The target is an ArsR family transcriptional regulator from Sulfobacillus.

Target sequence: MTTEEVSILFKALSDQTRLRMVTLLSRREYCNCEFVSIFGISQPAISRHIARLKEARLIHERRPGQWIYYSLNPSTWDRLPSFSQILEDLGQHDAVILRTVDQAPGCPVPDHERH

Starting minibinder, 70 residues: SQREEEIIFLRLFLENLDYLEDKGRRIQRGEIPPDDDSPGAGEGQNPAAMDEMIATLKILSRKALKKAQQ

Here is the predicted structure of the unmutated complex.
Amino acid sequence: MTTEEVSILFKALSDQTRLRMVTLLSRREYCNCEFVSIFGISQPAISRHIARLKEARLIHERRPGQWIYYSLNPSTWDRLPSFSQILEDLGQHDAVILRTVDQAPGCPVPDHERH
Amino acid sequence: SQREEEIIFLRLFLENLDYLEDKGRRIQRGEIPPDDDSPGAGEGQNPAAMDEMIATLKILSRKALKKAQQ
Repeated sequence: MTTEEVSILFKALSDQTRLRMVTLLSRREYCNCEFVSIFGISQPAISRHIARLKEARLIHERRPGQWIYYSLNPSTWDRLPSFSQILEDLGQHDAVILRTVDQAPGCPVPDHERH
Repeated sequence: SQREEEIIFLRLFLENLDYLEDKGRRIQRGEIPPDDDSPGAGEGQNPAAMDEMIATLKILSRKALKKAQQ
């Protein structure tokens, strides 16, 4: 990684909400509505956090239907195996994160996509 | 090398965690305003849960840094 890439990652991770987002994403994919429910903040606020993570190439998005789903970007995180392991370990031991993943939140799914 | 890049990143990440912890304390004490660089600053914040997460990340990051430096 270049010095510029490291600086970009550092700025993107200089926020408690964004740190929690990447920690949750280390466990599974999440949709935008799930993040709204988990963090209790507005959808525009979630979108701005996501934009910062995308700009830093920390996450990918996909849009299989009406919801946008986010996941860790392997081209970035595979270059940081020790840090990837740190996030996975955090996700297995942090009570707040565990309570979050134990709840089965989901984005609403239109009836034609339920099967 | 990749080891050297990881050491640099882990050191900066630890500094970032220290900065976030101090900034959060100063905001809570009214010494500085909430950070407007982040969308929804203060929204959905649980200070005790965030402190626990930062403390855990510091422990794990220091362990990984020491191992990488060996």

All structures and outcomes here are computed predictions, and none has been measured.

What does A49R, in the binder's second helix, do to the predicted interaction? Nothing notable, so the starting design remains the reference, the best design so far. A49 only grazes target R20, and arginine finds no lasting partner. Elsewhere, binder D35 approaches the like-charged target D15 and binder E43 leaves target I41, at no evident net cost.

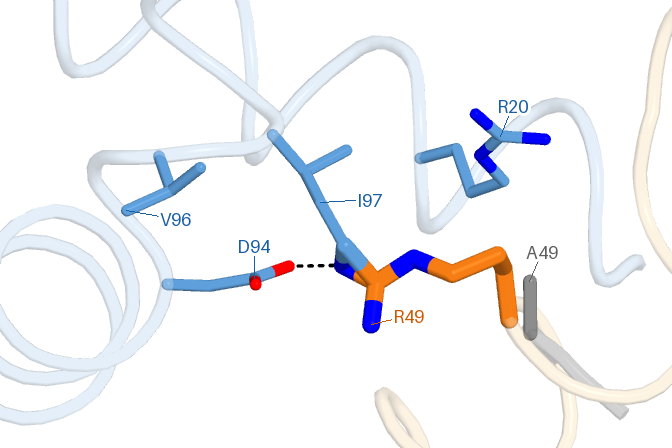
A49R with target R20, D94, V96 and I97, showing the old side chain in gray, the new one in orange and target residues in blue. The close-ups each come from a single predicted structure, whose polar contacts are dashed; the text goes by what most predictions agree on, which may be fewer bonds.

What does E5Y/L20Y/E43W do to predicted affinity? It lowers it, and the swaps are dropped. In the binder's first helix, Y5 still lies against target M1 but loses glutamate's hydrogen bond to its backbone, while Y20 meets target S14 as leucine does. In the loop between the binder's helices, W43 gives up contact with target I41. Either loss could matter, but this round cannot separate them.

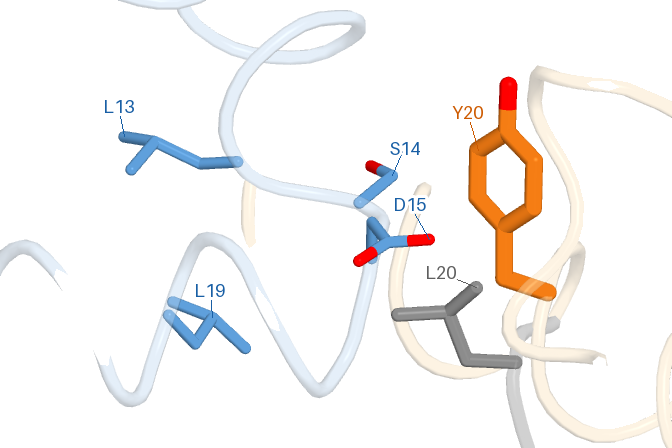
L20Y with target L13, S14, D15 and L19.

Should A49E be kept or tossed? Kept: predicted binding improves, making this the reference. Where alanine hardly reaches the target, E49 forms a salt bridge with target R99, rests against V96 and has a backbone hydrogen bond with R20. Since arginine brings no gain at the same position, the likely lesson is that negative charge suits this arginine-bearing patch.

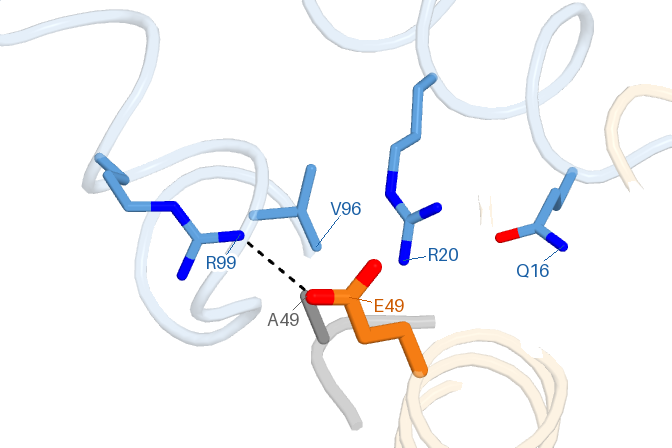
A49E with target Q16, R20, V96 and R99.

Does the D36E/A68L variant hold the target more tightly? In the model, seemingly yes, and both swaps carry forward. Neither old residue has a stable target contact. Now E36, in the binder's loop, makes a backbone hydrogen bond with target R52, and L68, near the end of the second helix, brushes target S82. Binder D37 and P39 also gain backbone hydrogen bonds, with target R18 and H49 respectively. The loop may be better seated, though neither swap can take the credit alone.

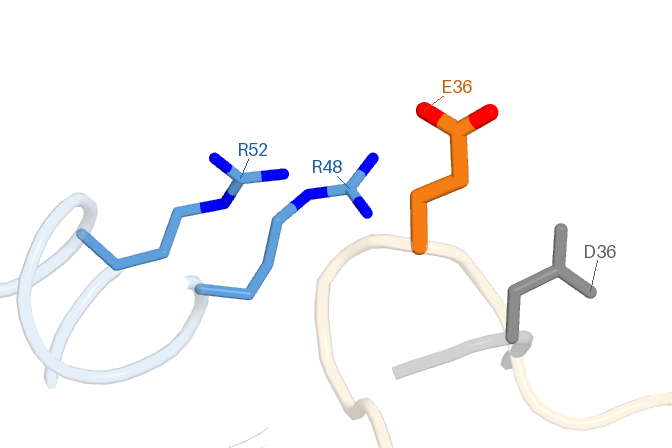
D36E with target R48 and R52.

Is Q45W, in the loop, likely to strengthen binding? No, it is predicted to be neutral, and the reference stands. Glutamine hydrogen-bonds to target Q16, whereas tryptophan makes no sustained contact. Binder E36 also loses its bond with target R52, and binder D37 its bond and salt bridge with target R18. The contacts do not explain why these losses cost so little.

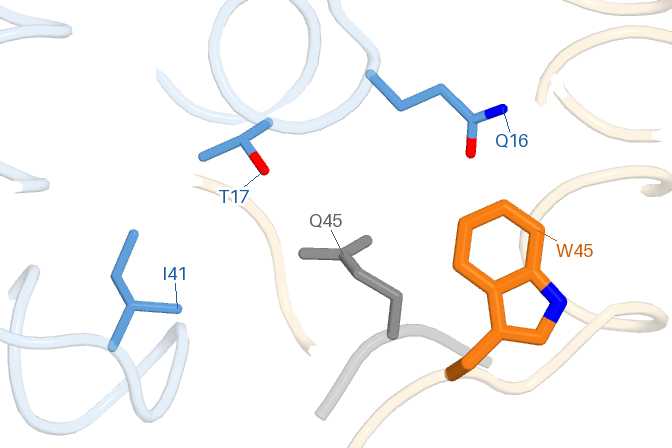
Q45W with target Q16, T17 and I41.

Is it true that N16V/D37N/Q45Y leaves predicted binding unaffected? Yes, essentially, so it is not adopted. On the first helix, V16 keeps asparagine's contact with target F10, but its side chain cannot hydrogen-bond to target S14. In the loop, N37 trades aspartate's links to target R18 and R52, salt bridges included, for a backbone hydrogen bond with H49, and Y45 merely skims target Q16. New packing of binder F9 against target M1 and L13 may offset these losses.

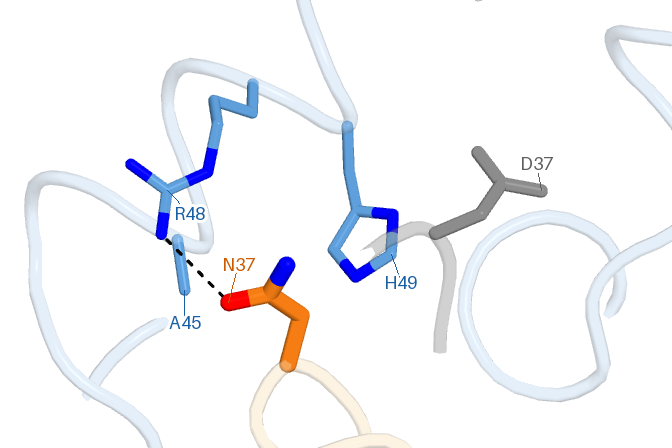
D37N with target A45, R48 and H49, with the old binder overlaid on the new pose.

How does P39I affect the modelled interaction? The interaction holds, and so does the reference. This loop proline sits against target A45, R48 and H49, while isoleucine has no settled contact, and binder E36 and D37 lose their backbone hydrogen bonds with the target. This stretch of loop may contribute less than its contacts suggest.

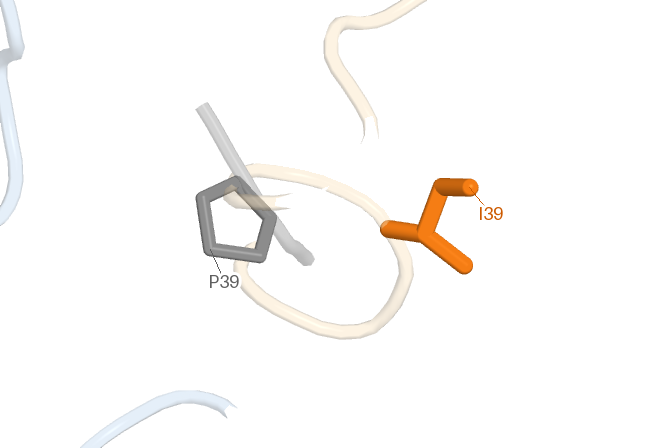
P39I, with the old binder overlaid on the new pose and no target residue near enough to draw.

What does M50V, in the second helix, do to computed affinity? Nothing meaningful, and methionine stays. Both side chains lie against target Q16, so a smaller hydrophobic residue seems sufficient here. The bond between binder E36 and target R52 again disappears without a clear penalty.

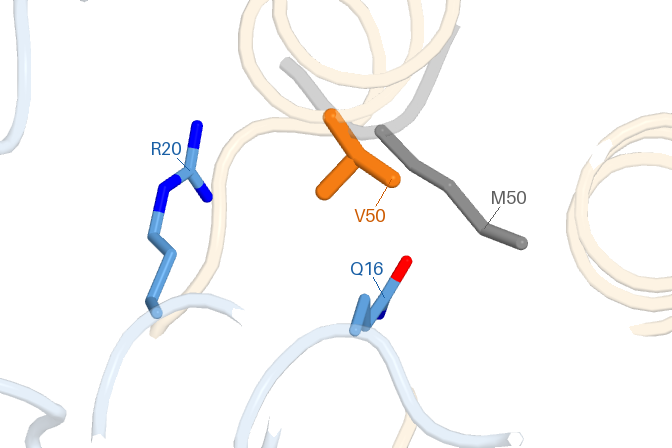
M50V with target Q16 and R20.

Is N16D/E36K one to keep or toss? Either would do: predicted binding is unaffected, and the reference is retained. Binder D16 preserves the hydrogen bond to target S14 and leans on that serine instead of F10. Binder K36 makes its backbone hydrogen bond with target R48 instead of R52. A backbone bond need not depend on side-chain charge, which may be why the reversal is tolerated.

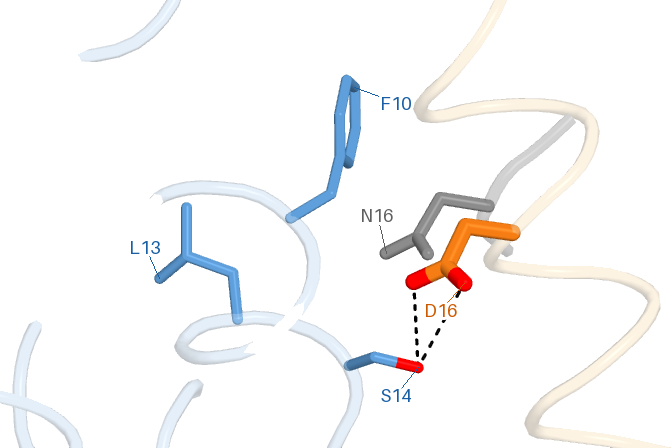
N16D with target F10, L13 and S14.

Does the E52L variant grip the target more tightly? Seemingly not; its predicted grip stays similar, and the swap is set aside. Neither glutamate nor leucine steadily engages the target from this position on the second helix, so the added hydrophobic surface probably has nothing to cover.

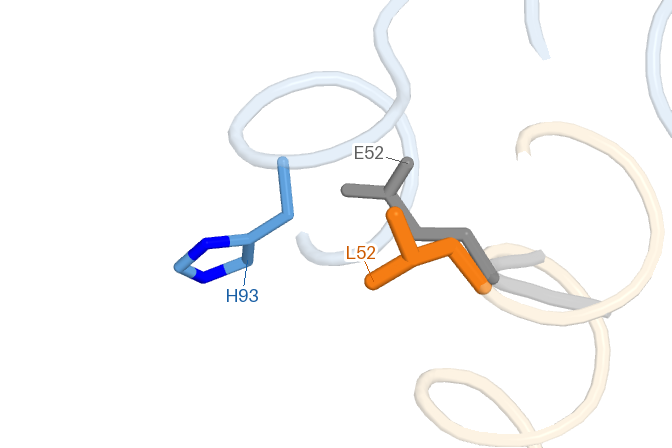
E52L with target H93.

Is E6T/P39L/L60H likely to strengthen binding? No, it is predicted to weaken it greatly, and is discarded. On the first helix, E6 fits against target P81 and S82 and hydrogen-bonds to both the backbone and side chain of that serine. The shorter threonine makes neither bond. L39 loses proline's contacts, and on the second helix H60 gains a hydrogen bond to target D89 but gives up leucine's packing on target L90. Because P39I sheds the same loop contacts harmlessly, suspicion falls on positions 6 and 60, although neither is tested alone.

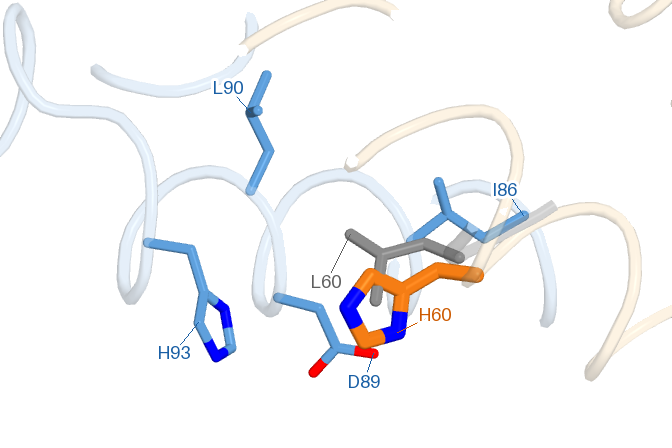
L60H with target I86, D89, L90 and H93.

Would N16S leave binding unaffected? Yes, essentially, according to the prediction, and the reference is unchanged. Serine still touches target F10 but lacks asparagine's hydrogen bond to target S14, while binder L20 picks up a backbone hydrogen bond with target Q16. As in the valine variant, the bond to S14 looks dispensable.

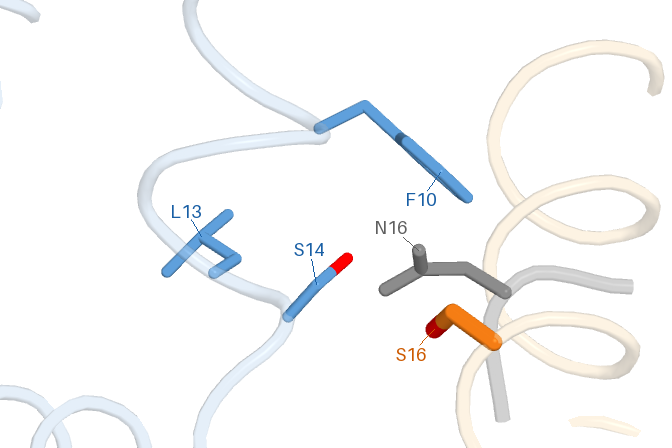
N16S with target F10, L13 and S14.

What does S38T do to the predicted interaction? Nothing of note, so serine remains. In the reference this loop residue hydrogen-bonds to target D15, and threonine, despite also carrying a hydroxyl, makes only glancing contact. That bond appears to add little, as is common for polar contacts that compete with water.

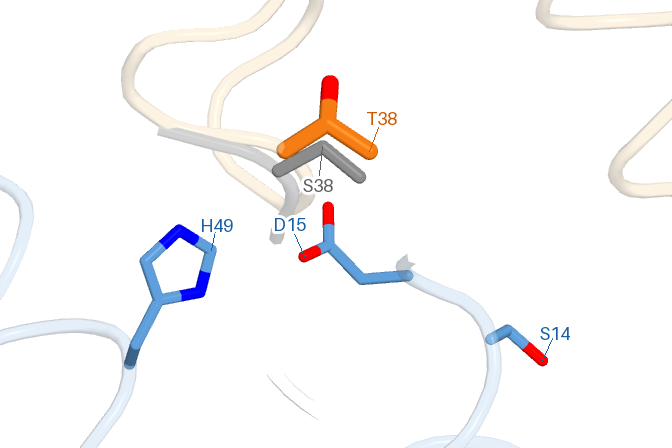
S38T with target S14, D15 and H49.

What happens to predicted affinity with L10S/L20H/P39Y? It falls sharply, and the reference stays. On the first helix, S10 loses leucine's hydrophobic contact with target I86, while H20 still meets target S14 but no longer D15. Y39 leaves proline's site and just reaches target D15, and binder D37 and S38 lose their bonds with target R18 and D15 respectively. Given the loop's tolerance in other rounds, replacing the helix leucines with polar residues is a plausible cause, but the bulky tyrosine may share the blame.

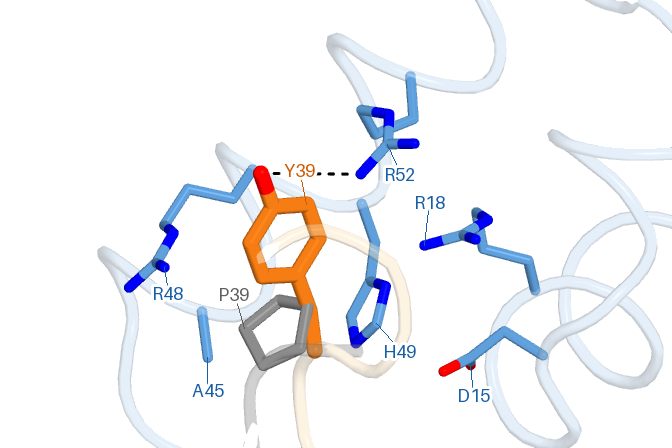
P39Y with target D15, R18, A45, R48, H49 and R52.

Should N16F/E36D/G40A be kept or tossed? Kept: modelled binding improves, and this becomes the reference. Binder F16 gives up asparagine's hydrogen bond and lies across target F10 and S14. Position 36 returns to its original aspartate and loses the bond with target R52. In the same loop, A40 lightly touches target A45 and R48, where glycine grazes I41 and A45.

Elsewhere, binder F9 gains contact with target V6, and binder E43 settles on target I41 and bonds to the backbone of S42. An aromatic ring beside target F10 is an appealing explanation, since variants with valine, aspartate or serine at position 16 bring no gain. Still, all three swaps arrive together, so this remains an inference.

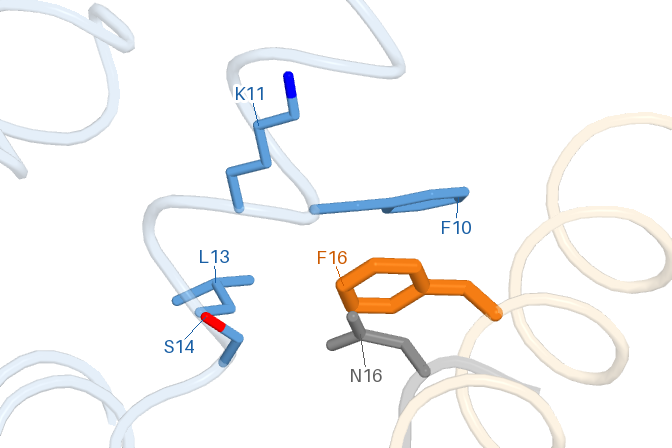
N16F with target F10, K11, L13 and S14.

Does the F9I/E43L/M50E variant hold on more tightly? Seemingly not; its predicted grip is far looser, and it is rejected. On the first helix, F9 nestles among target V6, L9, F10, L80 and F83, of which the smaller isoleucine reaches only F10. Binder L43 touches target F39 in place of I41 and loses the hydrogen bonds to S42.

Binder M50 spans target S14, D15, Q16 and L19, whereas E50 retains only Q16, albeit with a hydrogen bond. The salt bridge that binder E49 makes with target R20 in the reference also goes. Lost hydrophobic packing probably matters, but the damage cannot be assigned to one swap.

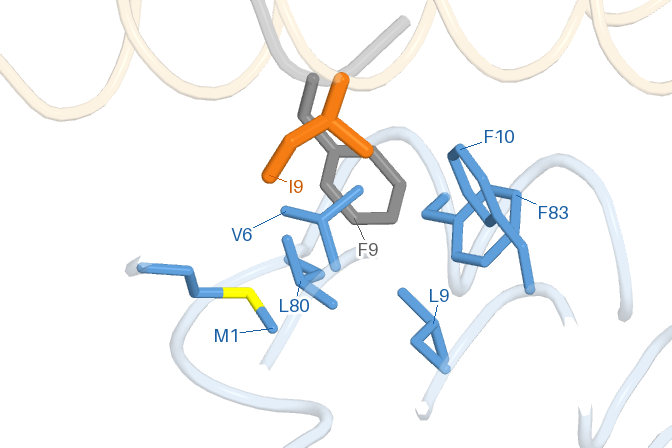
F9I with target M1, V6, L9, F10, L80 and F83.

Is F9Y/Q45E likely to strengthen binding? No, the prediction is that it weakens it, so neither swap is kept. Binder Y9 retains target V6, L80 and F83 and adds M1, but loses L9 and F10, perhaps because its hydroxyl suits the nonpolar site poorly. Binder E45 still hydrogen-bonds to target T17, but puts a negative charge beside target D15, to which glutamine can donate a hydrogen bond. Either change could account for the decline.

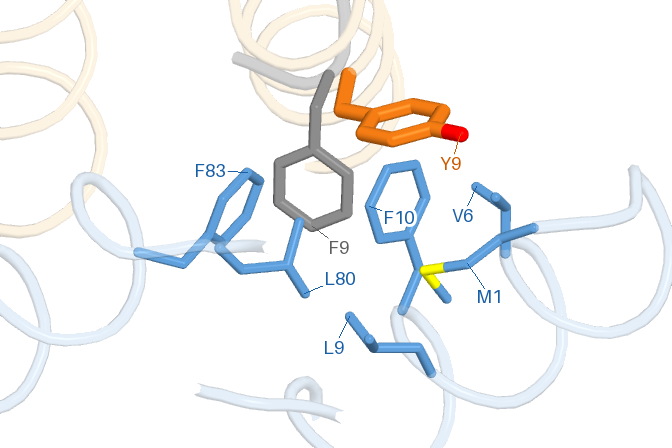
F9Y with target M1, V6, L9, F10, L80 and F83.

The best design overall carries N16F/G40A/A49E/A68L. It ranks far above the starting design in predicted binding, and its interface is modelled with confidence.

Final sequence: SQREEEIIFLRLFLEFLDYLEDKGRRIQRGEIPPDDDSPAAGEGQNPAEMDEMIATLKILSRKALKKLQQ

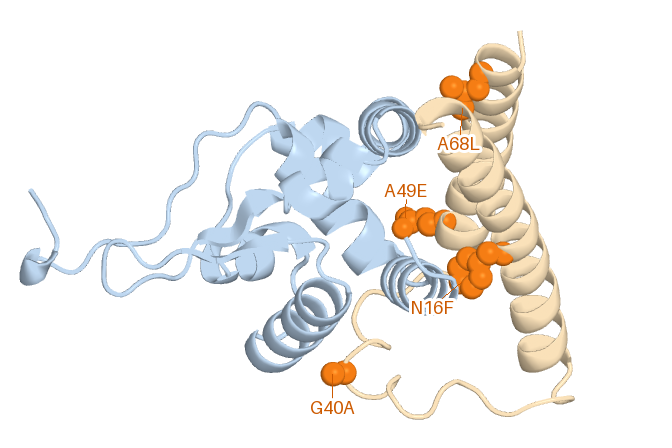
The whole final complex, with the target in pale blue, the binder in pale orange and side chains that differ from the start as orange spheres.

The predictions favor a binder whose two helices cover the target's hydrophobic surface. On the first helix, that means phenylalanines at 9, 13 and 16 around target F10 and F83, supported by leucines at 10, 12 and 20. On the second, it means nonpolar residues such as M50, M53, L57, L60 and A64 along target L19, I86 and L90.

Around this core, they favor well-matched polar groups: glutamate at binder position 6 to bond with target S82, glutamate at 43 beside target I41 and S42, and an uncharged residue at 45 near target D15. Glutamate at 49, facing target R20 and R99, has the clearest support, as the only gain traced to a single swap. Binder positions 36 to 39 and 52 accept various changes with little effect.

The predictions argue against shrinking binder F9 or giving it a hydroxyl, shortening E6, making the leucines at 10, 20 or 60 polar, making position 43 hydrophobic, and placing negative charge at 45 or 50. Each of these cautions comes from swaps made in combination, so its individual weight is uncertain.